# A minibinder against an Actinomycetospora NUDIX hydrolase

The target was a NUDIX hydrolase from Actinomycetospora: MSRENHLVLAVVTAPPGVLLLHRPGETPPAVLPGGRPEPRESPGATAERGCLEETRVRIRAGRQLGRSVVDGIATTYVAARPVSEPSPDEVAVSLQVAWYRLEQVDLVLPELWAPVREHLEKALRAM

The starting minibinder was: SADEQVEFYGEILARAIRMYDKYKAKYDAGDKTEEMKNKVRTYGRVVIRAGEEHKKAIKAALAQ

The two are predicted to dock like this:
């Protein structure tokens, strides 16, 4: 794994759905928040820092869901919950950040890695 | 925001059509792998679903 090719993505669930960044005009139209690890930074810490930087939502990282390699980039997926849960009717967080229901995730991130989608299905059902 | 929903689903639909056409062309040209079949199926489903959501958003915007 190269020194610059490691990404950590936060899979953040809450009652209104999955936290995604909307990318107008891009493909895919939405992406999971995250970042590149700093030196000696754990995947959980990376997910927490990256999500805060990109979305302003503070999260508490949970277990790693797994790793995938896409276009030479090793990607670690970390499950997480927001520290302060949004109310069910707070869909939009900002202009470019929102909570998406699973059926919307299927439209805006249709190639999501299957183990992560399976996690979303279980996690959102429990809510 | 009914108008925002029309724009949102319209953009998703347009991109899904482009992605479907791209992968379908590759499939028809001979790339019969399971990965390619899955991409065609995936974007085909997105076209249908996004089309239905776009139509609902248009009806809502006109009904206000």
């Amino acid at each position: 794994m190269s020194r610059e090719n490691h990404l950590v993505l936060a899979v953040v669930t809450a009652p209104p759905g999955v936290l995604l960044l909307h990318r107008p005009g891009e493909t895919p139209p939405a992406v999971l928040p995250g970042g590149r690890p700093e030196p000696r930074e754990s995947p959980g810490a990376t997910a927490e820092r990256g999500c805060l930087e990109e979305t302003r939502v503070r999260i508490r990282a949970g277990r790693q869901l797994g790793r995938s390699v896409v276009d030479g980039i090793a990607t670690t997926y970390v499950a997480a919950r927001p520290v302060s849960e949004p109310s069910p009717d707070e869909v939009a967080v900002s202009l470019q950040v929102a909570w998406y229901r699973l059926e919307q995730v299927d439209l805006v991130l249709p190639e999501l890695w299957a183990p992560v989608r399976e996690h979303l299905e279980k996690a959102l059902r429990a809510m | 925001s009914a108008d925002e929903q029309v724009e949102f689903y319209g953009e998703i639909l347009a991109r899904a059509i482009r992605m479907y056409d791209k992968y379908k062309a590759k499939y028809d040209a001979g790339d019969k792998t399971e990965e390619m079949k899955n991409k065609v199926r995936t974007y085909g489903r997105v076209v249908i679903r996004a089309g239905e959501e776009h139509k609902k958003a248009i009806k809502a915007a006109l009904a206000q």

All structures here were computed, so every effect on binding is a prediction rather than a measurement.

## The binder's contact helices

The first variant made R49V in binder helix 2, where arginine formed a salt bridge with target D106 and lay against L107. Modelled with the target, it was seemingly a weaker binder, and the parent sequence stayed. No reliable bound arrangement emerged, perhaps because valine has neither the reach nor the charge to engage D106.

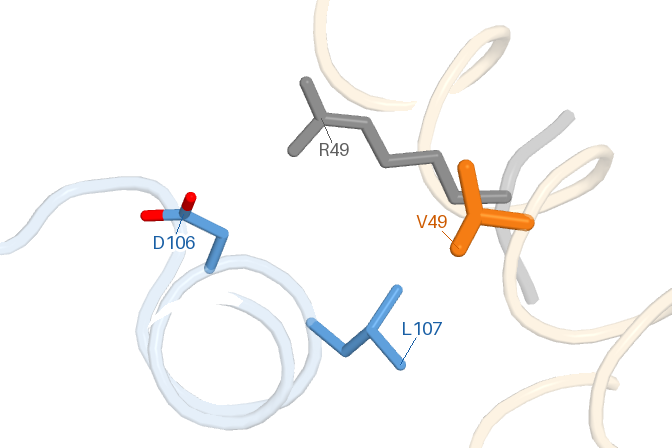
R49V beside target D106 and L107, with the old side chain gray, the new one orange and target residues blue. Only one of the repeated predictions is pictured each time, with dashes for its possible hydrogen bonds; the discussion ignores those that don't recur across predictions.

R15N/Y43R/V46K/R49L spanned both helices. R15, in helix 1, had hydrogen-bonded to the backbone of target G25 and E26, while the others covered target D106, L107, P110 and E111. Predicted affinity was compromised. The binder's placement was uncertain; putting charges against nonpolar L107 and P110 may have contributed.

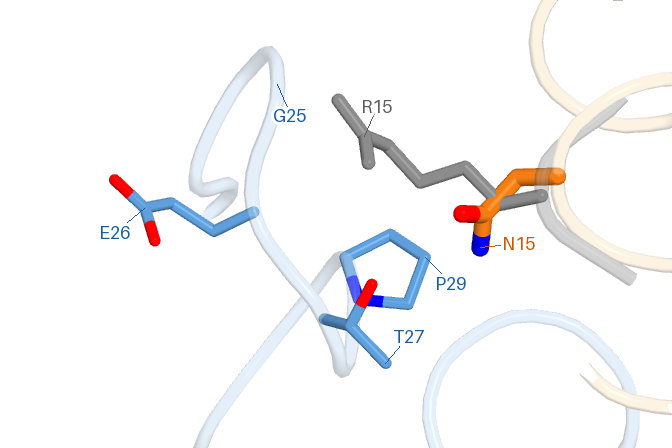
R15N, overlaid on the parent pose, near target G25, E26, T27 and P29.

R15K/M19V changed that same backbone-binding arginine and a methionine resting on target T27. With both substitutions made, the binder was expected to bind worse. Its new contacts could not be established, though both shorter side chains might have struggled to keep the old ones.

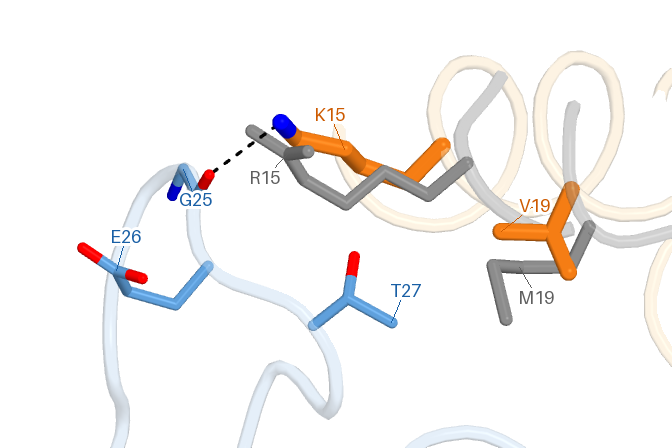
R15K/M19V with target G25, E26 and T27.

F8H/M19A replaced a helix 1 ring that lay against target H22 and Y100, along with the methionine on target T27. In a word, the prediction was worse. No dependable complex emerged, and the loss of nonpolar surface at either position could have been responsible.

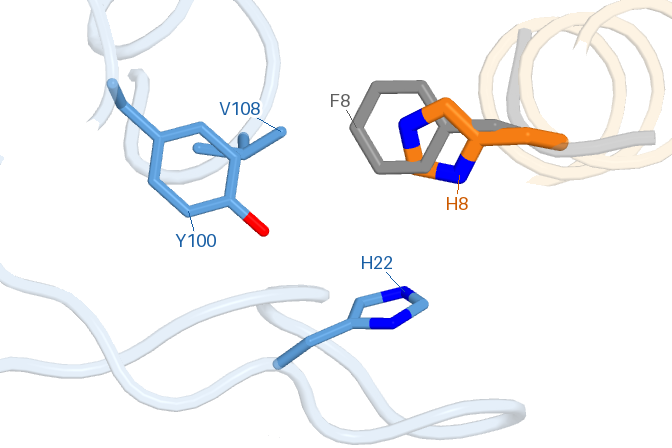
F8H, overlaid on the parent pose, near target H22, Y100 and V108.

F8L/E11I/A50H/E53W altered that ring, a glutamate hydrogen-bonded to the backbone of target G25, and two residues that grazed target L107. The prediction classed it as affinity-reducing. Isoleucine's side chain cannot form that hydrogen bond, but the geometry was too uncertain to assign a cause.

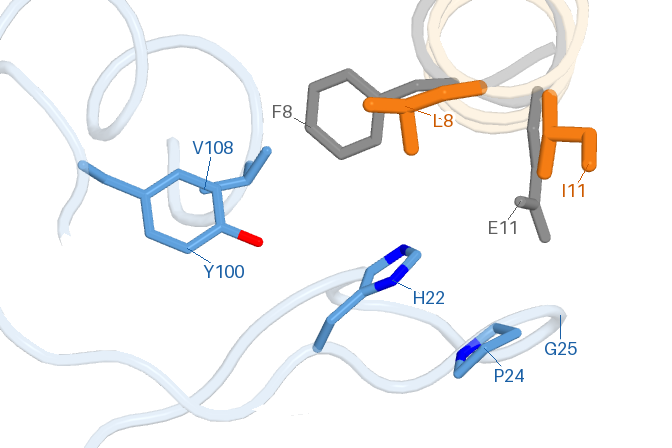
F8L/E11I, overlaid on the parent pose, near target H22, P24, G25, Y100 and V108.

Before I12Y/K39Q/Y43F/E53M, I12 sat against target L107 and V108, K39 and Y43 made polar bonds to target E111, and E53 skimmed L107. Carrying these substitutions, the binder was predicted to be weaker than the parent sequence. It could not be placed reliably; added bulk at position 12 and lost bonds to E111 were both plausible causes.

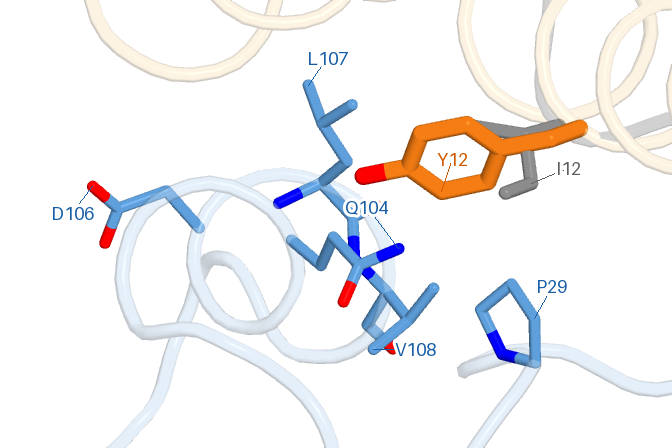
I12Y, overlaid on the parent pose, near target P29, L107 and V108.

## The interface edges and their surroundings

D21N, still made on the starting sequence, changed a helix 1 residue with no lasting target contact. In the modelled complex, this variant appeared to be a stronger binder, and it became the parent sequence. Asparagine removed a negative charge but made no lasting contact either, so the contacts did not explain the gain.

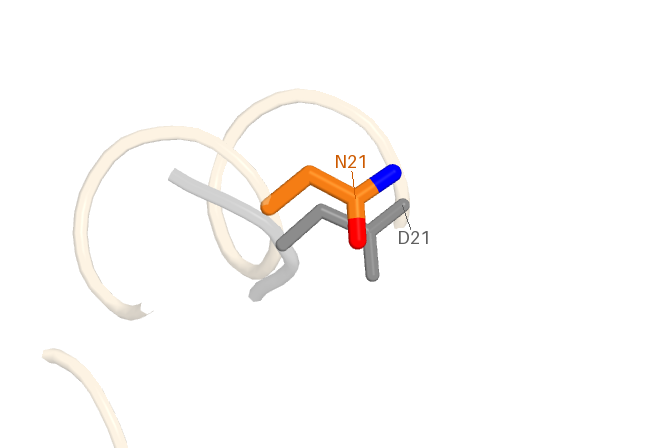
D21N, with no target residue near enough to be drawn.

E11L/V46M replaced the glutamate bonded to target G25 and a valine seated on target L107 and P110. Computed affinity was severely compromised. No trustworthy arrangement was found; a lost hydrogen bond, crowding by the longer methionine, or both might have been to blame.

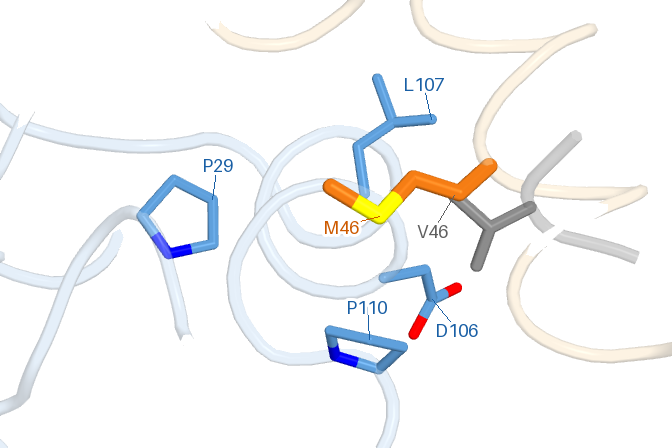
V46M among target P29, D106, L107 and P110.

E11D/I48K shortened that same glutamate and put a charge at a helix 2 position lacking steady target contact. With this pair made, the binder was expected to bind better, and both were carried forward. D11 kept the bond to target G25, K48 did not engage the target, and binder R15 lost its bond to target E26. The shorter acid seemed tolerated, but these contacts offered no clear reason for improvement.

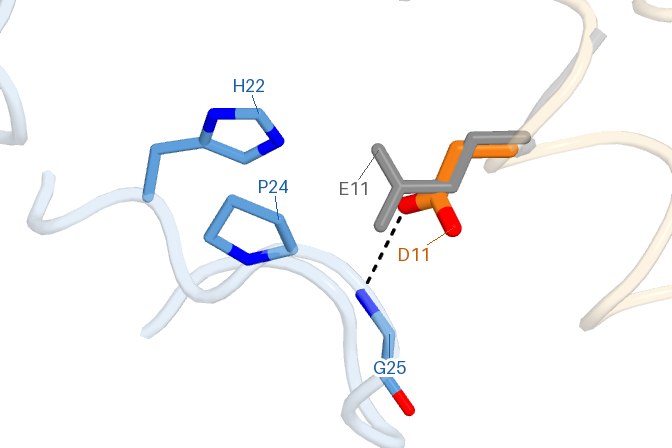
E11D beside target H22, P24 and G25.

K39Y replaced the lysine that formed a salt bridge with target E111. The predicted result, in a word, was worse. Tyrosine still leaned on E111, but packing apparently could not make up for the attraction between opposite charges.

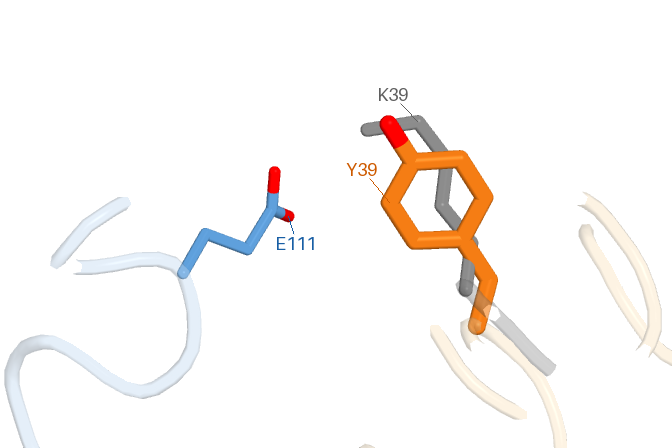
K39Y next to target E111.

R49M removed an arginine that now hydrogen-bonded to the backbone of target E103, besides contacting target D106 and L107. The substitution was computed to be affinity-reducing. Methionine only brushed L107, suggesting that a long nonpolar chain could not replace the polar contacts in this parent sequence.

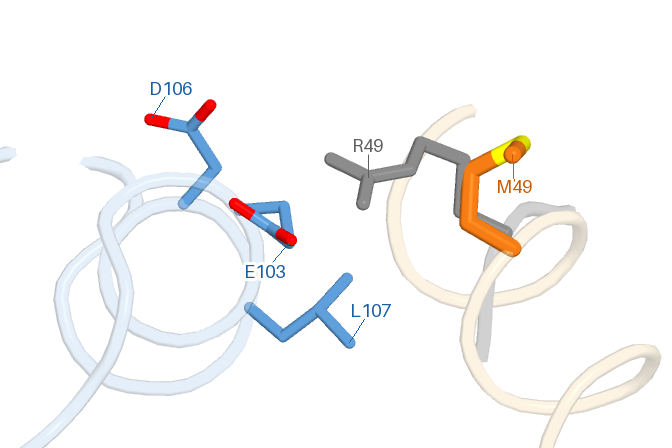
R49M with target E103, D106 and L107.

## The target's H22–P29 loop and nonpolar patch

R15H changed an arginine that by now held only target G25, through packing and a backbone hydrogen bond. Carrying it, the binder was predicted to be far stronger than the parent sequence, which it replaced. H15 hydrogen-bonded to target T27 and nestled against T27 and P29, while binder D11 gained a bond to target H22 and contact with target P24. A compact ring able both to pack and to hydrogen-bond probably let helix 1 fit this loop more closely.

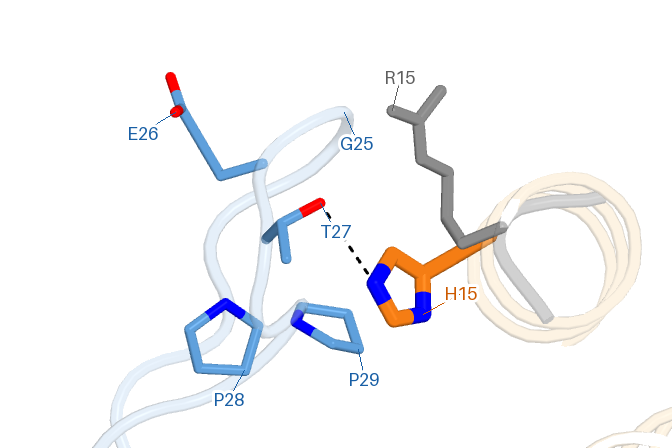
R15H along target G25, E26, T27, P28 and P29.

I12Y, now alone, replaced the isoleucine lying against target P29, L107 and V108. Modelled in the complex, it seemed a far weaker binder. Tyrosine kept P29 and V108 and reached target H22 and A30, but left L107. Although binder Y23 gained a bond to target E111, binder F8 lost target V108, H15 lost its bond to target T27, and T42 lost target P110. The large ring likely pushed the helices out of their fit.

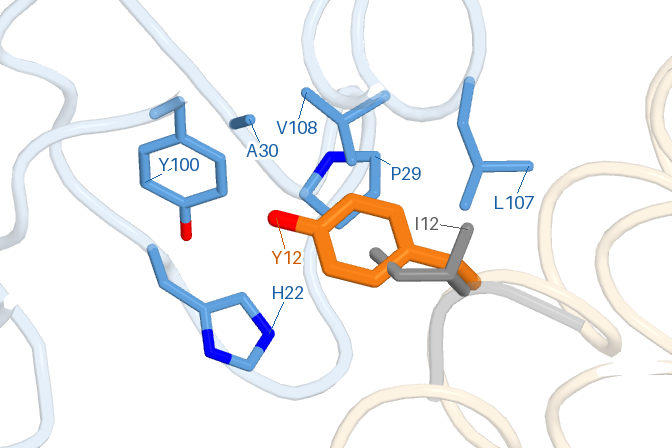
I12Y among target H22, P29, A30, Y100, L107 and V108.

F8T/I12V shrank both that isoleucine and the phenylalanine touching target H22, Y100 and V108. Predicted affinity fell. T8 retained only H22, and V12 no longer reached target P29, so the smaller pair probably underfilled the surface.

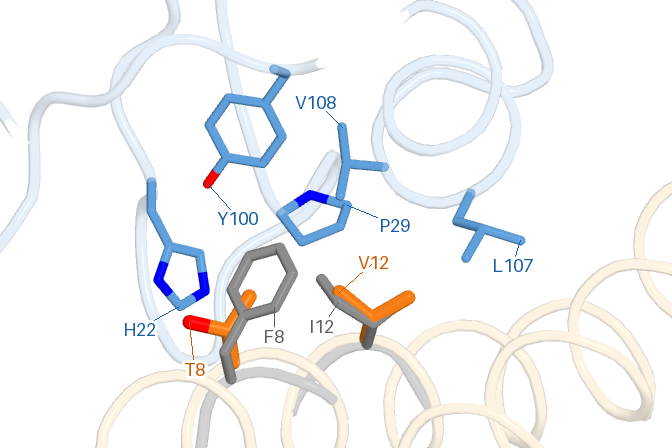
F8T/I12V with target H22, P29, Y100, L107 and V108.

V46L enlarged the valine on target L107 and P110. Once it was made, the binder was expected to bind less well. Leucine kept both partners, but binder H15 lost its bond to target T27 and binder T42 left P110. Even one extra carbon may have shifted the binder enough to disturb distant contacts.

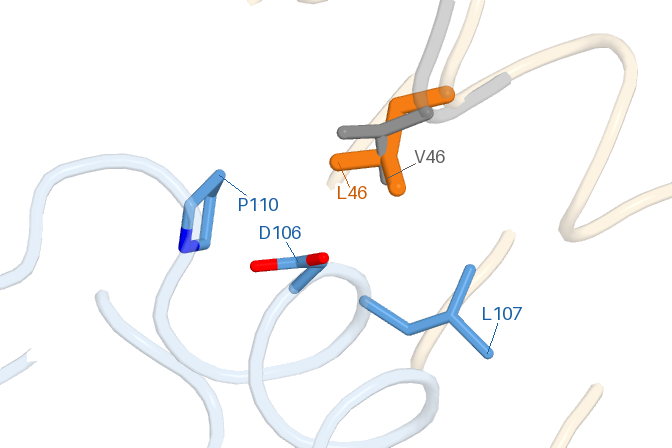
V46L against target D106, L107 and P110.

F8P/E53L replaced the ring on target H22, Y100 and V108 and a glutamate at the fringe of target L107. Put briefly, the prediction was far worse. L53 remained marginal, P8 made no lasting contact, and binder D11 lost its bonds to target H22 and G25. Proline, which can distort a helix, was the likelier cause, though it was not tested alone.

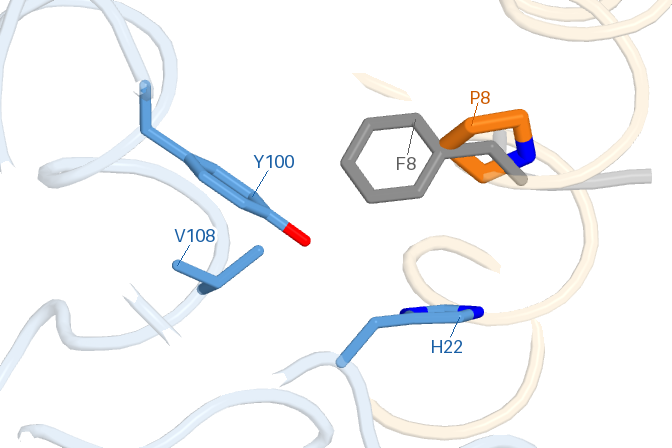
F8P near target H22, Y100 and V108.

## Polar contacts across both helices

In D11E/L13H/R49E/H54F, the old D11 had bonded to target H22 and G25 and touched P24, R49 by now only rested on target L107, and L13 and H54 had no steady partners. The set was classed as affinity-enhancing in the prediction and became the parent sequence. E11 kept the hydrogen bonds but not the P24 contact, E49 grazed L107, and H13 and F54 stayed unengaged, leaving the gain unexplained. R49 may have become dispensable because its salt bridge was already gone.

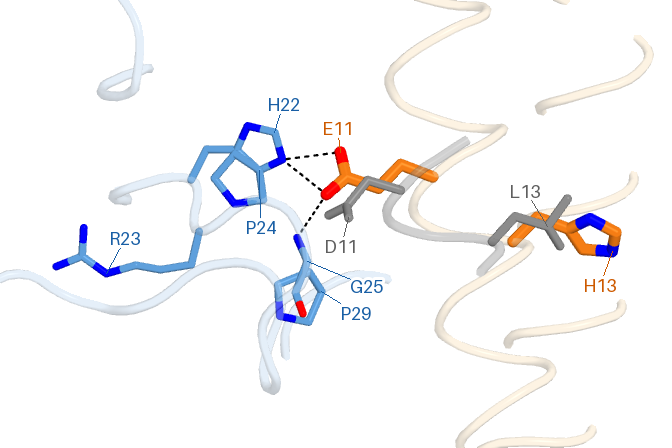
D11E/L13H near target H22, R23, P24, G25 and P29.

Y9Q/Y43F/R45M/V46E changed tyrosines hydrogen-bonded to target Q104 and E111, an arginine skimming target D106 and P110, and the valine on target L107 and P110. With these, the binder was computed to be far weaker than the parent sequence. Its position was unresolved, but an acid on the nonpolar patch and the loss of tyrosine contacts could each have been costly.

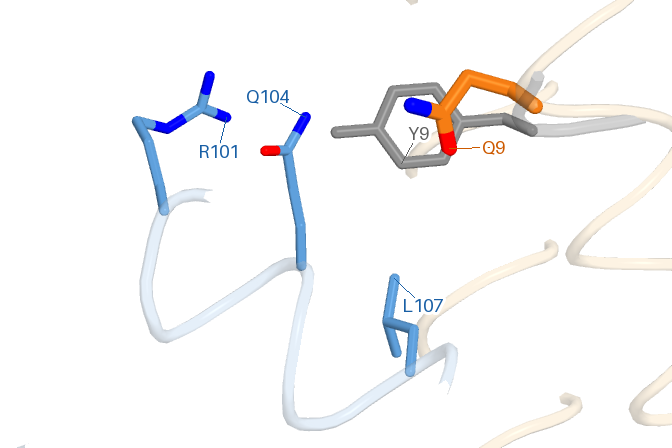
Y9Q, overlaid on the parent pose, near target R101, Q104 and L107.

H15D/Y43E replaced the histidine on target T27 and P29 and the tyrosine on target P110 and E111. Modelled with the target, it appeared a much weaker binder. No credible complex emerged; both rings were gone, and the new acids may have repelled target E26 and E111.

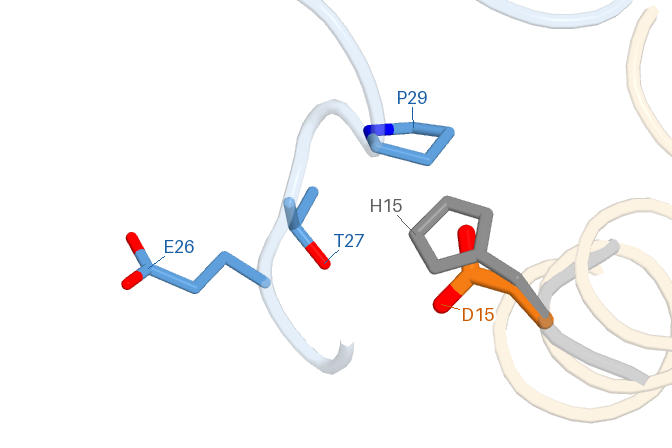
H15D, overlaid on the parent pose, near target E26, T27 and P29.

## The whole interface

The best design carried L13H/R15H/D21N/I48K/R49E/H54F, with position 11 back at glutamate. It was predicted to bind far better than the start, through a confidently modelled interface.

Its sequence was: SADEQVEFYGEIHAHAIRMYNKYKAKYDAGDKTEEMKNKVRTYGRVVKEAGEEFKKAIKAALAQ

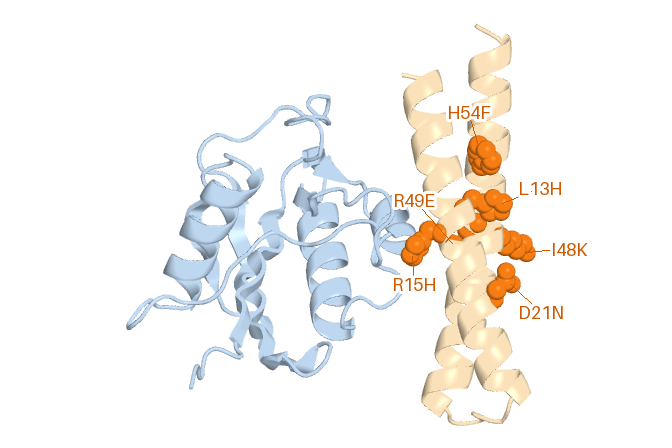
The final complex, with the target pale blue, the binder pale orange and side chains that differ from the start as orange spheres.

The predictions favored closely sized nonpolar side chains at the center: F8 against target Y100, Q104 and V108, I12 against target P29, L107 and V108, and V46 against target L107 and P110. Along the target loop, they favored histidine at binder position 15, the clearest single gain, and an acid of either length at position 11 to bond with target H22 and G25.

The best design also kept Y9 on target Q104 and L107, M19 on target T27, T42 on target P110, and Y43 on target P110 and E111, although none was tested alone. Lysine at 39 suited target E111 better than tyrosine did, whereas arginine at 49 seemed useful only while it reached target D106.

The predictions argued against enlarging positions 12 or 46. Less directly, since these changes came in combinations, they also disfavored replacing F8, making position 11 nonpolar, placing an acid at 15, or putting charges at 43 and 46.